User: The target is a UPF0033 domain-containing protein from Alphaproteobacteria: MTENHSENTLDLSGLLCPLPVLKARKRLEGMAPGAILKVIATDPMSAIDMPHFCNEQGHELLDQQQHGPALIFRIRRS

The starting antibody Fv is: VH: EVQLVQSGAEVKKPGSSVKVSCKASGYTSNYFLMHWVRQAPGQGLEWIGEIVFLLGTTNYNQKFKDRATLTVDKSTSTAYMELSSLRSEDTAVYYCARVAFLFETFKFQVIWGQGTLVTVSS VL: DIQMTQSPSSVSASVGDRVTITCKASQGDKVSNAWYQQKPGKSPKLLIYADHTLASGVPSRFSDSGSGTDFTLTISSLQPEDFATYFCQQRSVKSSTFGGGTKVEIK

In silico complex, binder last:
């Protein structure tokens, strides 16, 4: 079944470096170019790893928000 | 190669403060987390807190929240840990540890400083 | 706060022995496990992190198992350089705790 209501969401809460970036990379590799992935992370390192990952891999970081302990990223697959 | 060099040993009186420095040398980026950990003589490891080097964002062990302060100076690639209201049980070796993910190799890296002995005695 | 019980506190073993060390955390939700080796007078060295991954340069005789609250480090065939103290570490978003340590001594 599709995840029609999750907006291509990857919930990485509770995972610590290096897992959030590794799992985001794997999910993005399986997505079509231009598709948007919402990533939820709680590791404080993700605040620098995820933007750096996007920059190094050529993906577009559309948005980064903090909601309590969670960091929420929206990443467009290049 | 990145190395972490900590400031030298200190002898302090109860009630005073200590500030330990941890300087990253060699080729380094600002994309890392710095942990601070201490080890009392003959004892195990105790986490003090962490700081995201680039952003200055901190998390502290609740035990130390009112006495520990973690800061960074990006211009000198140096992290600092200050512990106030010292008491004899604060006698320990204090370590910094750099945690980074290396995107060039996709490898996790943890590098420890050499440790700084802080002795608190009257 | 995560409370950690690491056992045994020490083990006496011979070269070639299989050694197991266990850690039990008071909470398993949203934690991550790591294992460290420390020799006298030296800084700790990372052995295993995250999802049972060996750190660079760590021999394959080291492995871990478990998830949630229970983790086990195994040294499949003890070597002379493995006599050291071992610590587990459990991290959550807001905290990190080390186990009390296990000293592996030559019999």
């Amino acid at each position: 079944m599709t995840e029609n209501h999750s907006e291509n969401t990857l919930d990485l809460s509770g995972l610590l470096c290096p897992l959030p970036v590794l799992k985001a990379r794997k999910r993005l590799e399986g997505m079509a170019p231009g598709a948007i992935l919402k990533v939820i992370a709680t590791d404080p390192m993700s605040a620098i790893d995820m933007p750096h990952f996007c920059n190094e891999q050529g993906h577009e970081l559309l948005d980064q928000q903090q909601h309590g302990p969670a960091l929420i990223f929206r990443i467009r697959r290049s | 190669e990145v190395q972490l060099v900590q400031s030298g040993a200190e002898v302090k009186k109860p009630g005073s403060s200590v500030k330990v420095s941890c300087k990253a040398s060699g080729y380094t980026s600002n994309y890392f987390l710095m942990h601070w950990v201490r080890q009392a003589p003959g004892q195990g490891l105790e986490w003090i807190g962490e700081i995201v080097f680039l952003l200055g964002t901190t998390n502290y062990n609740q035990k130390f929240k009112d006495r520990a302060t973690l800061t960074v100076d990006k211009s000198t690639s140096t992290a600092y840990m200050e512990l106030s209201s010292l008491r004899s049980e604060d006698t320990a070796v204090y370590y910094c540890a750099r945690v980074a993910f290396l995107f060039e190799t996709f490898k996790f890296q943890v590098i420890w400083g050499q440790g700084t002995l802080v002795t608190v005695s009257s | 706060d995560i409370q950690m019980t690491q056992s045994p506190s020490s083990v006496s073993a011979s070269v070639g022995d299989r050694v197991t060390i266990t850690c039990k955390a008071s909470q398993g939700d949203k934690v991550s496990n790591a294992w460290y080796q420390q020799k006298p007078g030296k800084s700790p060295k990372l052995l295993i992190y995250a999802d049972h991954t060996l750190a660079s340069g760590v021999p394959s005789r080291f492995s871990d198992s478990g998830s949630g609250t229970d983790f086990t480090l195994t040294i499949s065939s003890l070597q002379p350089e493995d006599f050291a103290t071992y610590f587990c570490q459990q991290r959550s978003v807001k905290s990190s705790t080390f186990g009390g340590g296990t000293k592996v001594e030559i019999k």

What is the site like?

Expert: Structures and outcomes here are computed rather than measured, with each binding change reflecting how a structure prediction model rates that variant's interface. Numbering runs sequentially along each chain.

The site is largely hydrophobic. The light chain sits on the target's loop around Leu16 and the adjoining helix at Pro18 and Leu19. The heavy chain shares that helix and covers a second helical stretch, including Ile48, Asp49, His52 and Phe53.

User: Is light-chain A50V predicted to improve on the starting design?

Expert: No, they are roughly equal. Ala50 in CDR-L2 rests against target Leu19. The branched valine also reaches Pro18, but light-chain Ser32 loses contact with target Leu16.

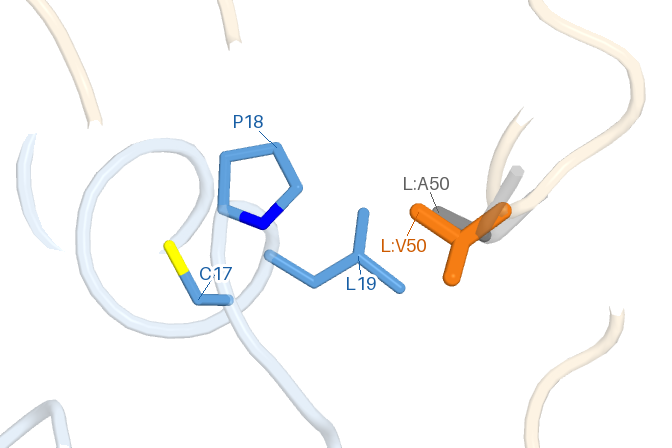
Light-chain A50V, with the old side chain gray, the new one orange, and target Cys17, Pro18 and Leu19 blue. Throughout, dashed lines are the polar contacts of just the one model drawn; a bond that most other predictions lack is treated as absent in the text.

User: If we make light-chain A50L, do we lose affinity?

Expert: No, predicted affinity is kept. Leucine meets target Pro18 instead of Leu19, while the heavy chain gains some contacts and loses others. The extra bulk seems to shift the fit without improving it, so alanine stays.

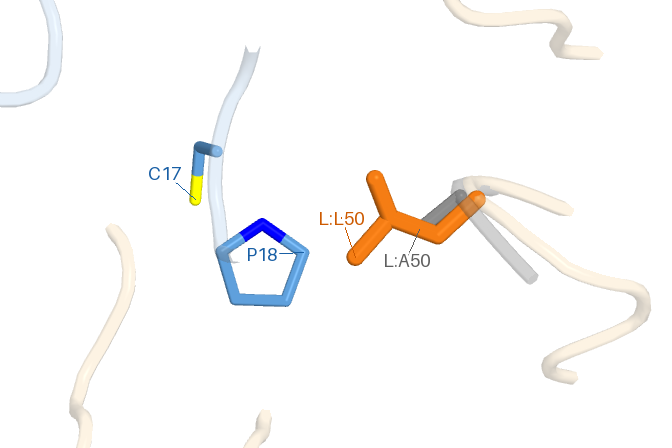
Light-chain A50L near target Cys17 and Pro18, with the old binder laid onto the new pose.

User: True or false: light-chain Y49F costs some binding.

Expert: True, predicted binding falls. Framework Tyr49 lies against target Pro18. Phenylalanine lacks only the hydroxyl, but this variant cannot be placed reliably on the target, so contacts don't explain the loss.

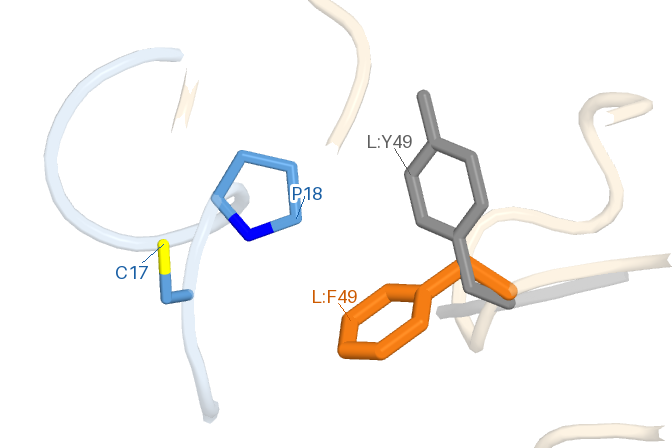
Light-chain Y49F laid onto the earlier pose, near target Cys17 and Pro18.

User: Does heavy-chain F108Y give a stronger or weaker binder?

Expert: Neither; it is predicted to be comparable. Phe108 in CDR-H3 touches target Cys17 and Pro18, whereas tyrosine keeps only Cys17. The added hydroxyl brings no evident benefit on this nonpolar patch.

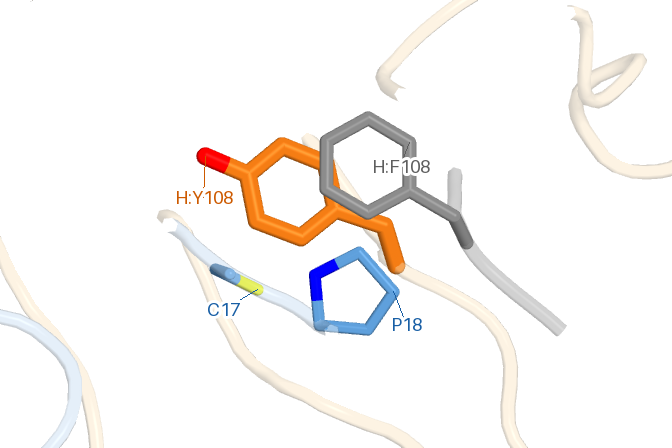
Heavy-chain F108Y beside target Cys17 and Pro18.

User: With light-chain S32Y, is the complex more or less stable?

Expert: About equally stable, as modelled. Ser32 in CDR-L1 contacts target Leu16. The much larger tyrosine leans on Leu19 instead, and light-chain Lys30 leaves target Gly14. The starting design remains the best so far.

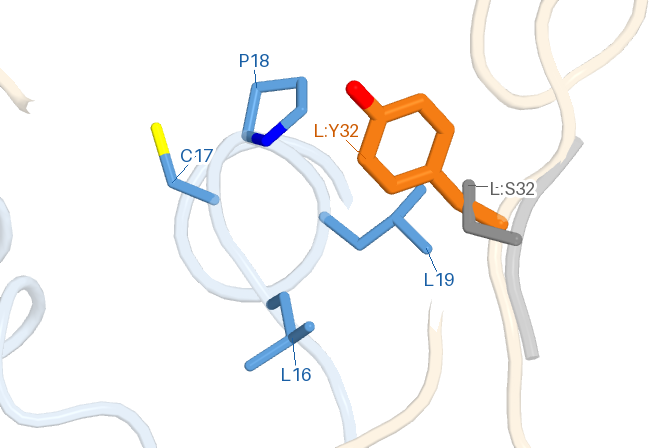
Light-chain S32Y near target Leu16 and Leu19, with the old binder laid onto the new pose.

User: Does light-chain S32Q outperform the starting design at binding?

Expert: Yes, it is predicted to. Where serine touches only target Leu16, glutamine lies against Leu15, Leu16 and Leu19 and hydrogen-bonds to the Leu16 backbone. Its length and amide tip probably suit a loop offering both greasy side chains and accessible backbone. S32Q is carried forward.

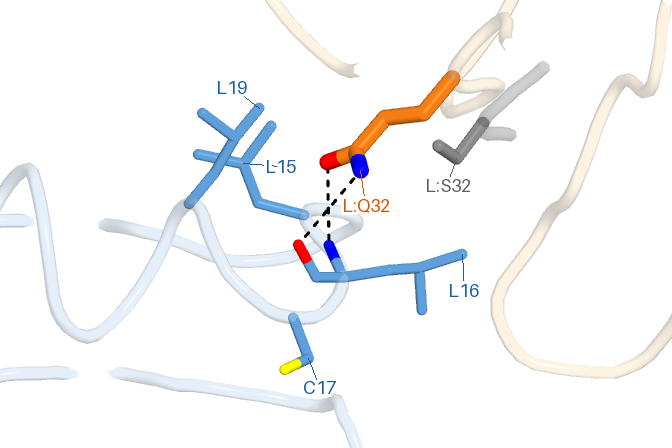
Light-chain S32Q among target Leu15, Leu16 and Leu19.

User: Is light-chain S92I predicted to improve on the best design so far?

Expert: No, the two are about level. Serine and isoleucine at this CDR-L3 position both merely graze target Leu16, so the added hydrophobic surface apparently finds little to cover.

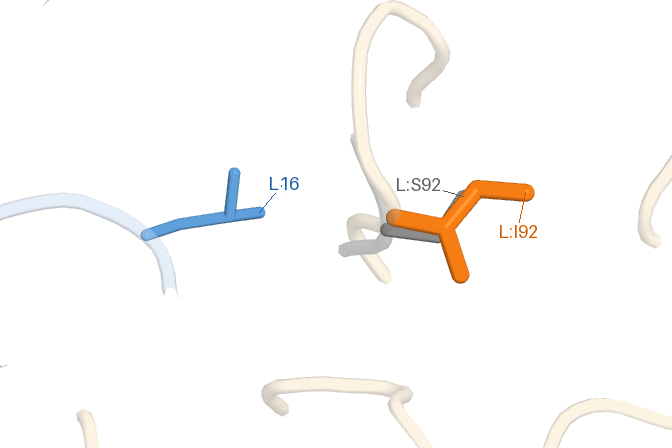
Light-chain S92I near target Leu16.

User: Do we lose affinity with heavy-chain F108L?

Expert: No, we gain predicted affinity. Phenylalanine contacts target Cys17 and Pro18, while leucine here contacts just Pro18. A smaller aliphatic group may fit beside the proline better than either aromatic ring, though the contacts alone don't explain the gain. F108L is kept alongside S32Q.

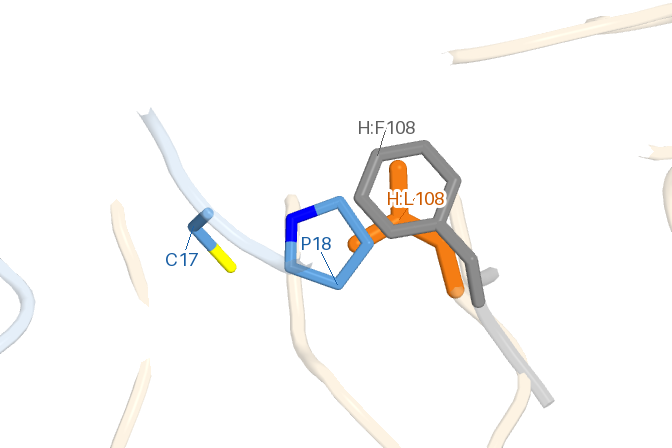
Heavy-chain F108L beside target Cys17 and Pro18.

User: True or false: heavy-chain L55V together with light-chain R91A costs some binding.

Expert: False; binding is expected to hold. In CDR-H2, valine preserves leucine's hydrophobic contact with target Ile48. In CDR-L3, arginine presses against target Leu16, which alanine hardly reaches. The shorter pair is tolerated, but neither edit is carried forward.

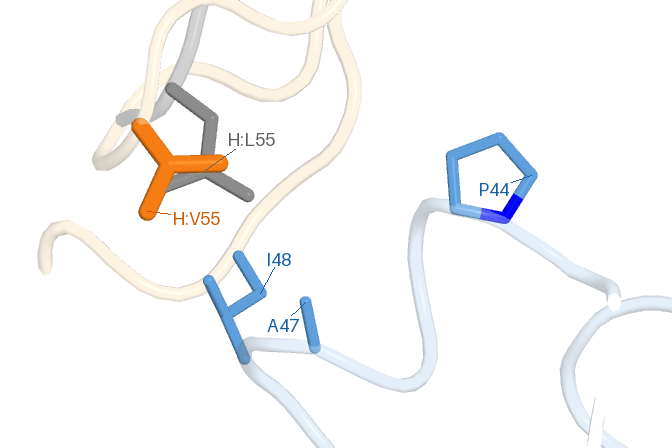
Heavy-chain L55V near target Pro44, Ala47 and Ile48.

User: Would you call heavy-chain L33I a stronger or weaker binder?

Expert: Neither, by prediction. Leu33 in CDR-H1 only brushes target Met45. Isoleucine, branching nearer the backbone, makes fuller contact, but heavy-chain Phe106 loses target Gln57, which may offset that.

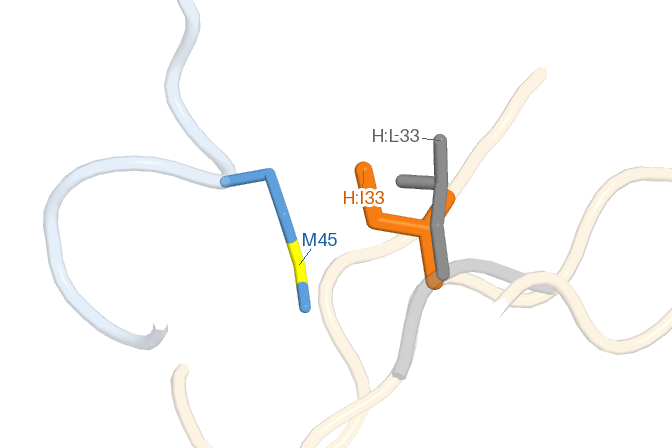
Heavy-chain L33I beside target Met45.

User: If heavy-chain F103R and light-chain A50K both go in, is the complex more or less stable?

Expert: Far less stable, according to the prediction. Phe103 in CDR-H3 nestles among target Val21, His52, Phe53 and Glu56, and light-chain Ala50 meets target Leu19. The variant has no trustworthy pose, so its contacts are unknown. Long, charged side chains are probably costly at these largely nonpolar spots, but neither edit can be blamed alone.

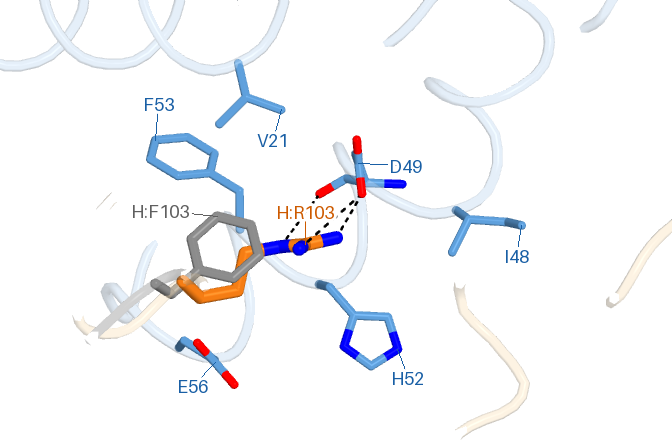
Heavy-chain F103R with target Val21, His52, Phe53 and Glu56.

User: Does heavy-chain Y31R outperform the best design so far?

Expert: Yes, its computed binding is better. Tyr31 in CDR-H1 lies against target Ile48 and His52. Arginine keeps both contacts and adds a salt bridge to Asp49, suggesting that its long stem replaces the ring while its charge complements the acid. Elsewhere, heavy-chain Leu33 gains target Met45, and heavy-chain Phe103 trades target Glu56 for Asp49. Y31R is carried forward.

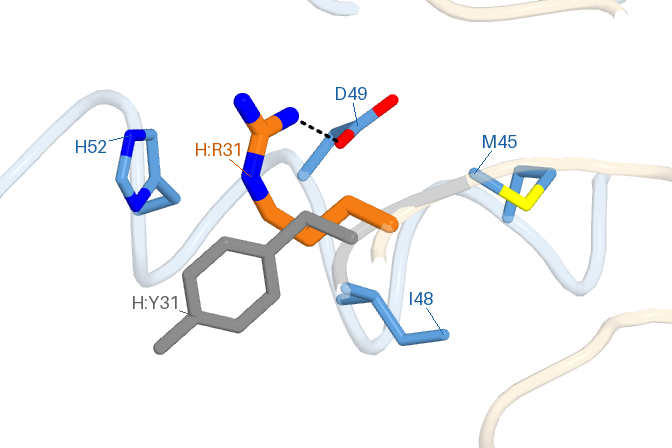
Heavy-chain Y31R near target Ile48, Asp49 and His52.

User: Is heavy-chain F101M predicted to be an improvement?

Expert: No, it is roughly equal. Methionine, also hydrophobic, covers target Pro18, Val21 and Leu22 just as this CDR-H3 phenylalanine does, so the ring seems dispensable. Heavy-chain Arg31 meanwhile exchanges its salt bridge for a hydrogen bond to target His52. The edit is not kept.

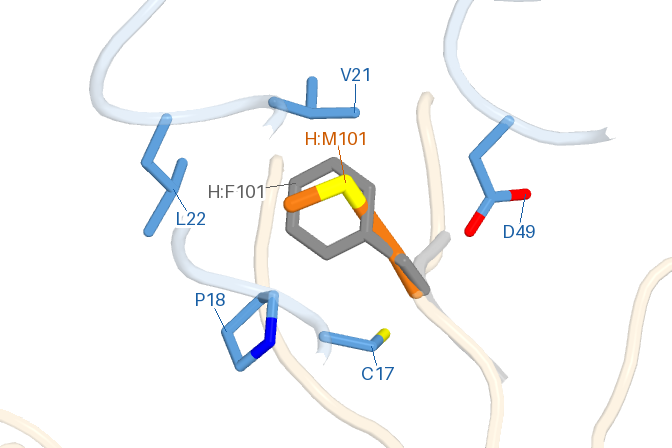
Heavy-chain F101M beside target Pro18, Val21 and Leu22.

User: If we make light-chain Q32Y, do we lose affinity?

Expert: Yes, predicted affinity falls. Tyrosine touches target Pro18, giving up glutamine's backbone hydrogen bond and its contacts with Leu16 and Leu19. Light-chain Asp51 also loses a salt bridge to target Lys23. Neither serine nor tyrosine makes that backbone bond, which may explain glutamine's advantage over both.

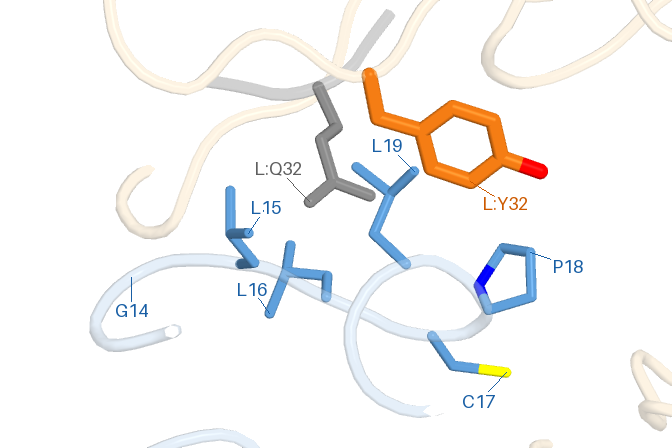
Light-chain Q32Y near target Leu16, Pro18 and Leu19.

User: True or false: heavy-chain F103D costs some binding.

Expert: True, modelled binding weakens. Phenylalanine contacts target Val21, Asp49, His52 and Phe53. Aspartate hydrogen-bonds to His52, but surrenders the ring's packing and brings negative charge close to target Glu56. Heavy-chain Arg31 loses its salt bridge too. Lost packing and repulsion likely outweigh the new bond.

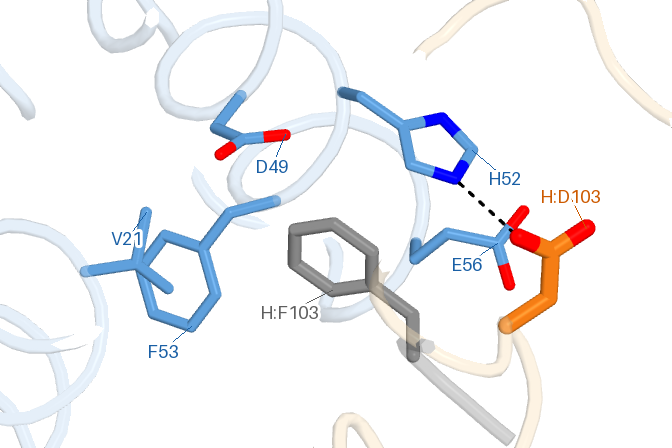
Heavy-chain F103D among target Val21, His52, Phe53 and Glu56.

User: With heavy-chain L33T and F101L together, is the binder stronger or weaker?

Expert: Stronger, as predicted by the model, and both edits are kept. Threonine only skims target Met45, which Leu33 contacts more fully. Heavy-chain Leu101 retains target Pro18 and Val21 but releases Leu22, which heavy-chain Phe106 picks up. Heavy-chain Arg31 adds a hydrogen bond to target His52 while keeping its salt bridge. The smaller side chains may let their neighbours settle, though neither edit can be credited separately.

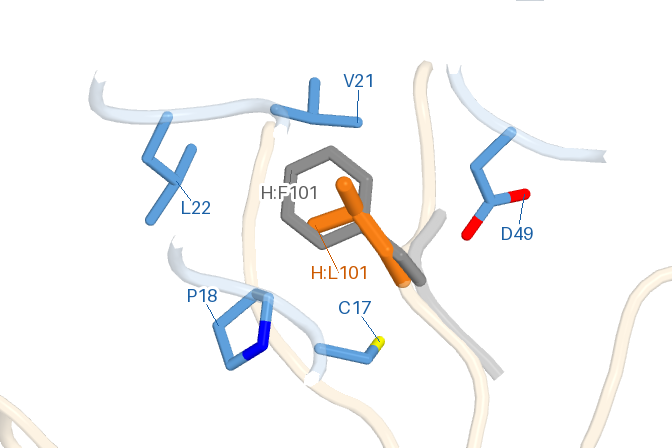
Heavy-chain F101L beside target Pro18, Val21 and Leu22.

User: Which design is best overall?

Expert: The one combining light-chain S32Q with heavy-chain Y31R, L33T, F101L and F108L. It is predicted to bind far better than the start, with a confidently modelled interface.

Its sequence is: VH: EVQLVQSGAEVKKPGSSVKVSCKASGYTSNRFTMHWVRQAPGQGLEWIGEIVFLLGTTNYNQKFKDRATLTVDKSTSTAYMELSSLRSEDTAVYYCARVALLFETFKLQVIWGQGTLVTVSS VL: DIQMTQSPSSVSASVGDRVTITCKASQGDKVQNAWYQQKPGKSPKLLIYADHTLASGVPSRFSDSGSGTDFTLTISSLQPEDFATYFCQQRSVKSSTFGGGTKVEIK

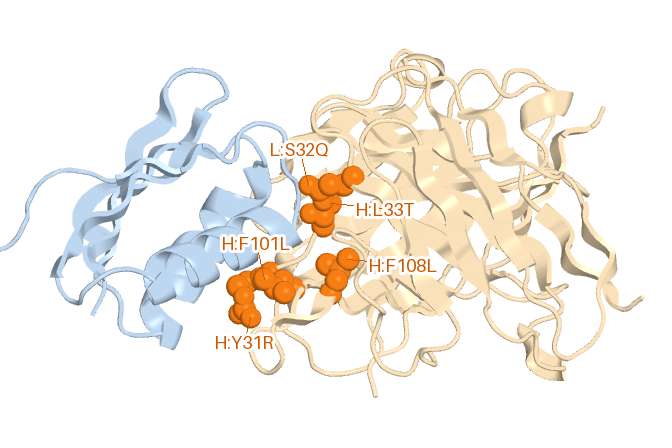
The final complex, with the target pale blue, the binder pale orange, and side chains that differ from the start as orange spheres.

User: What does this target want from a binder?

Expert: The predictions favor a hydrophobic centre flanked by well-placed polar groups. In CDR-H3, that means phenylalanine at heavy-chain 103 against target Val21, His52 and Phe53, and leucine rather than an aromatic at heavy-chain 108 beside target Pro18. Leucine at heavy-chain 101 is favored in combination with threonine at 33.

On the flanks, they favor glutamine at light-chain 32, reaching the target's Leu16 backbone, and arginine at heavy-chain 31, engaging target Asp49 and His52. Light-chain Tyr49 is best left with its hydroxyl.

They argue against aspartate at heavy-chain 103, positive charges placed together there and at light-chain 50, and tyrosine in place of light-chain Gln32. Extra hydrophobic bulk at light-chain 50 or 92 brings no predicted gain, so fit appears to matter more than size.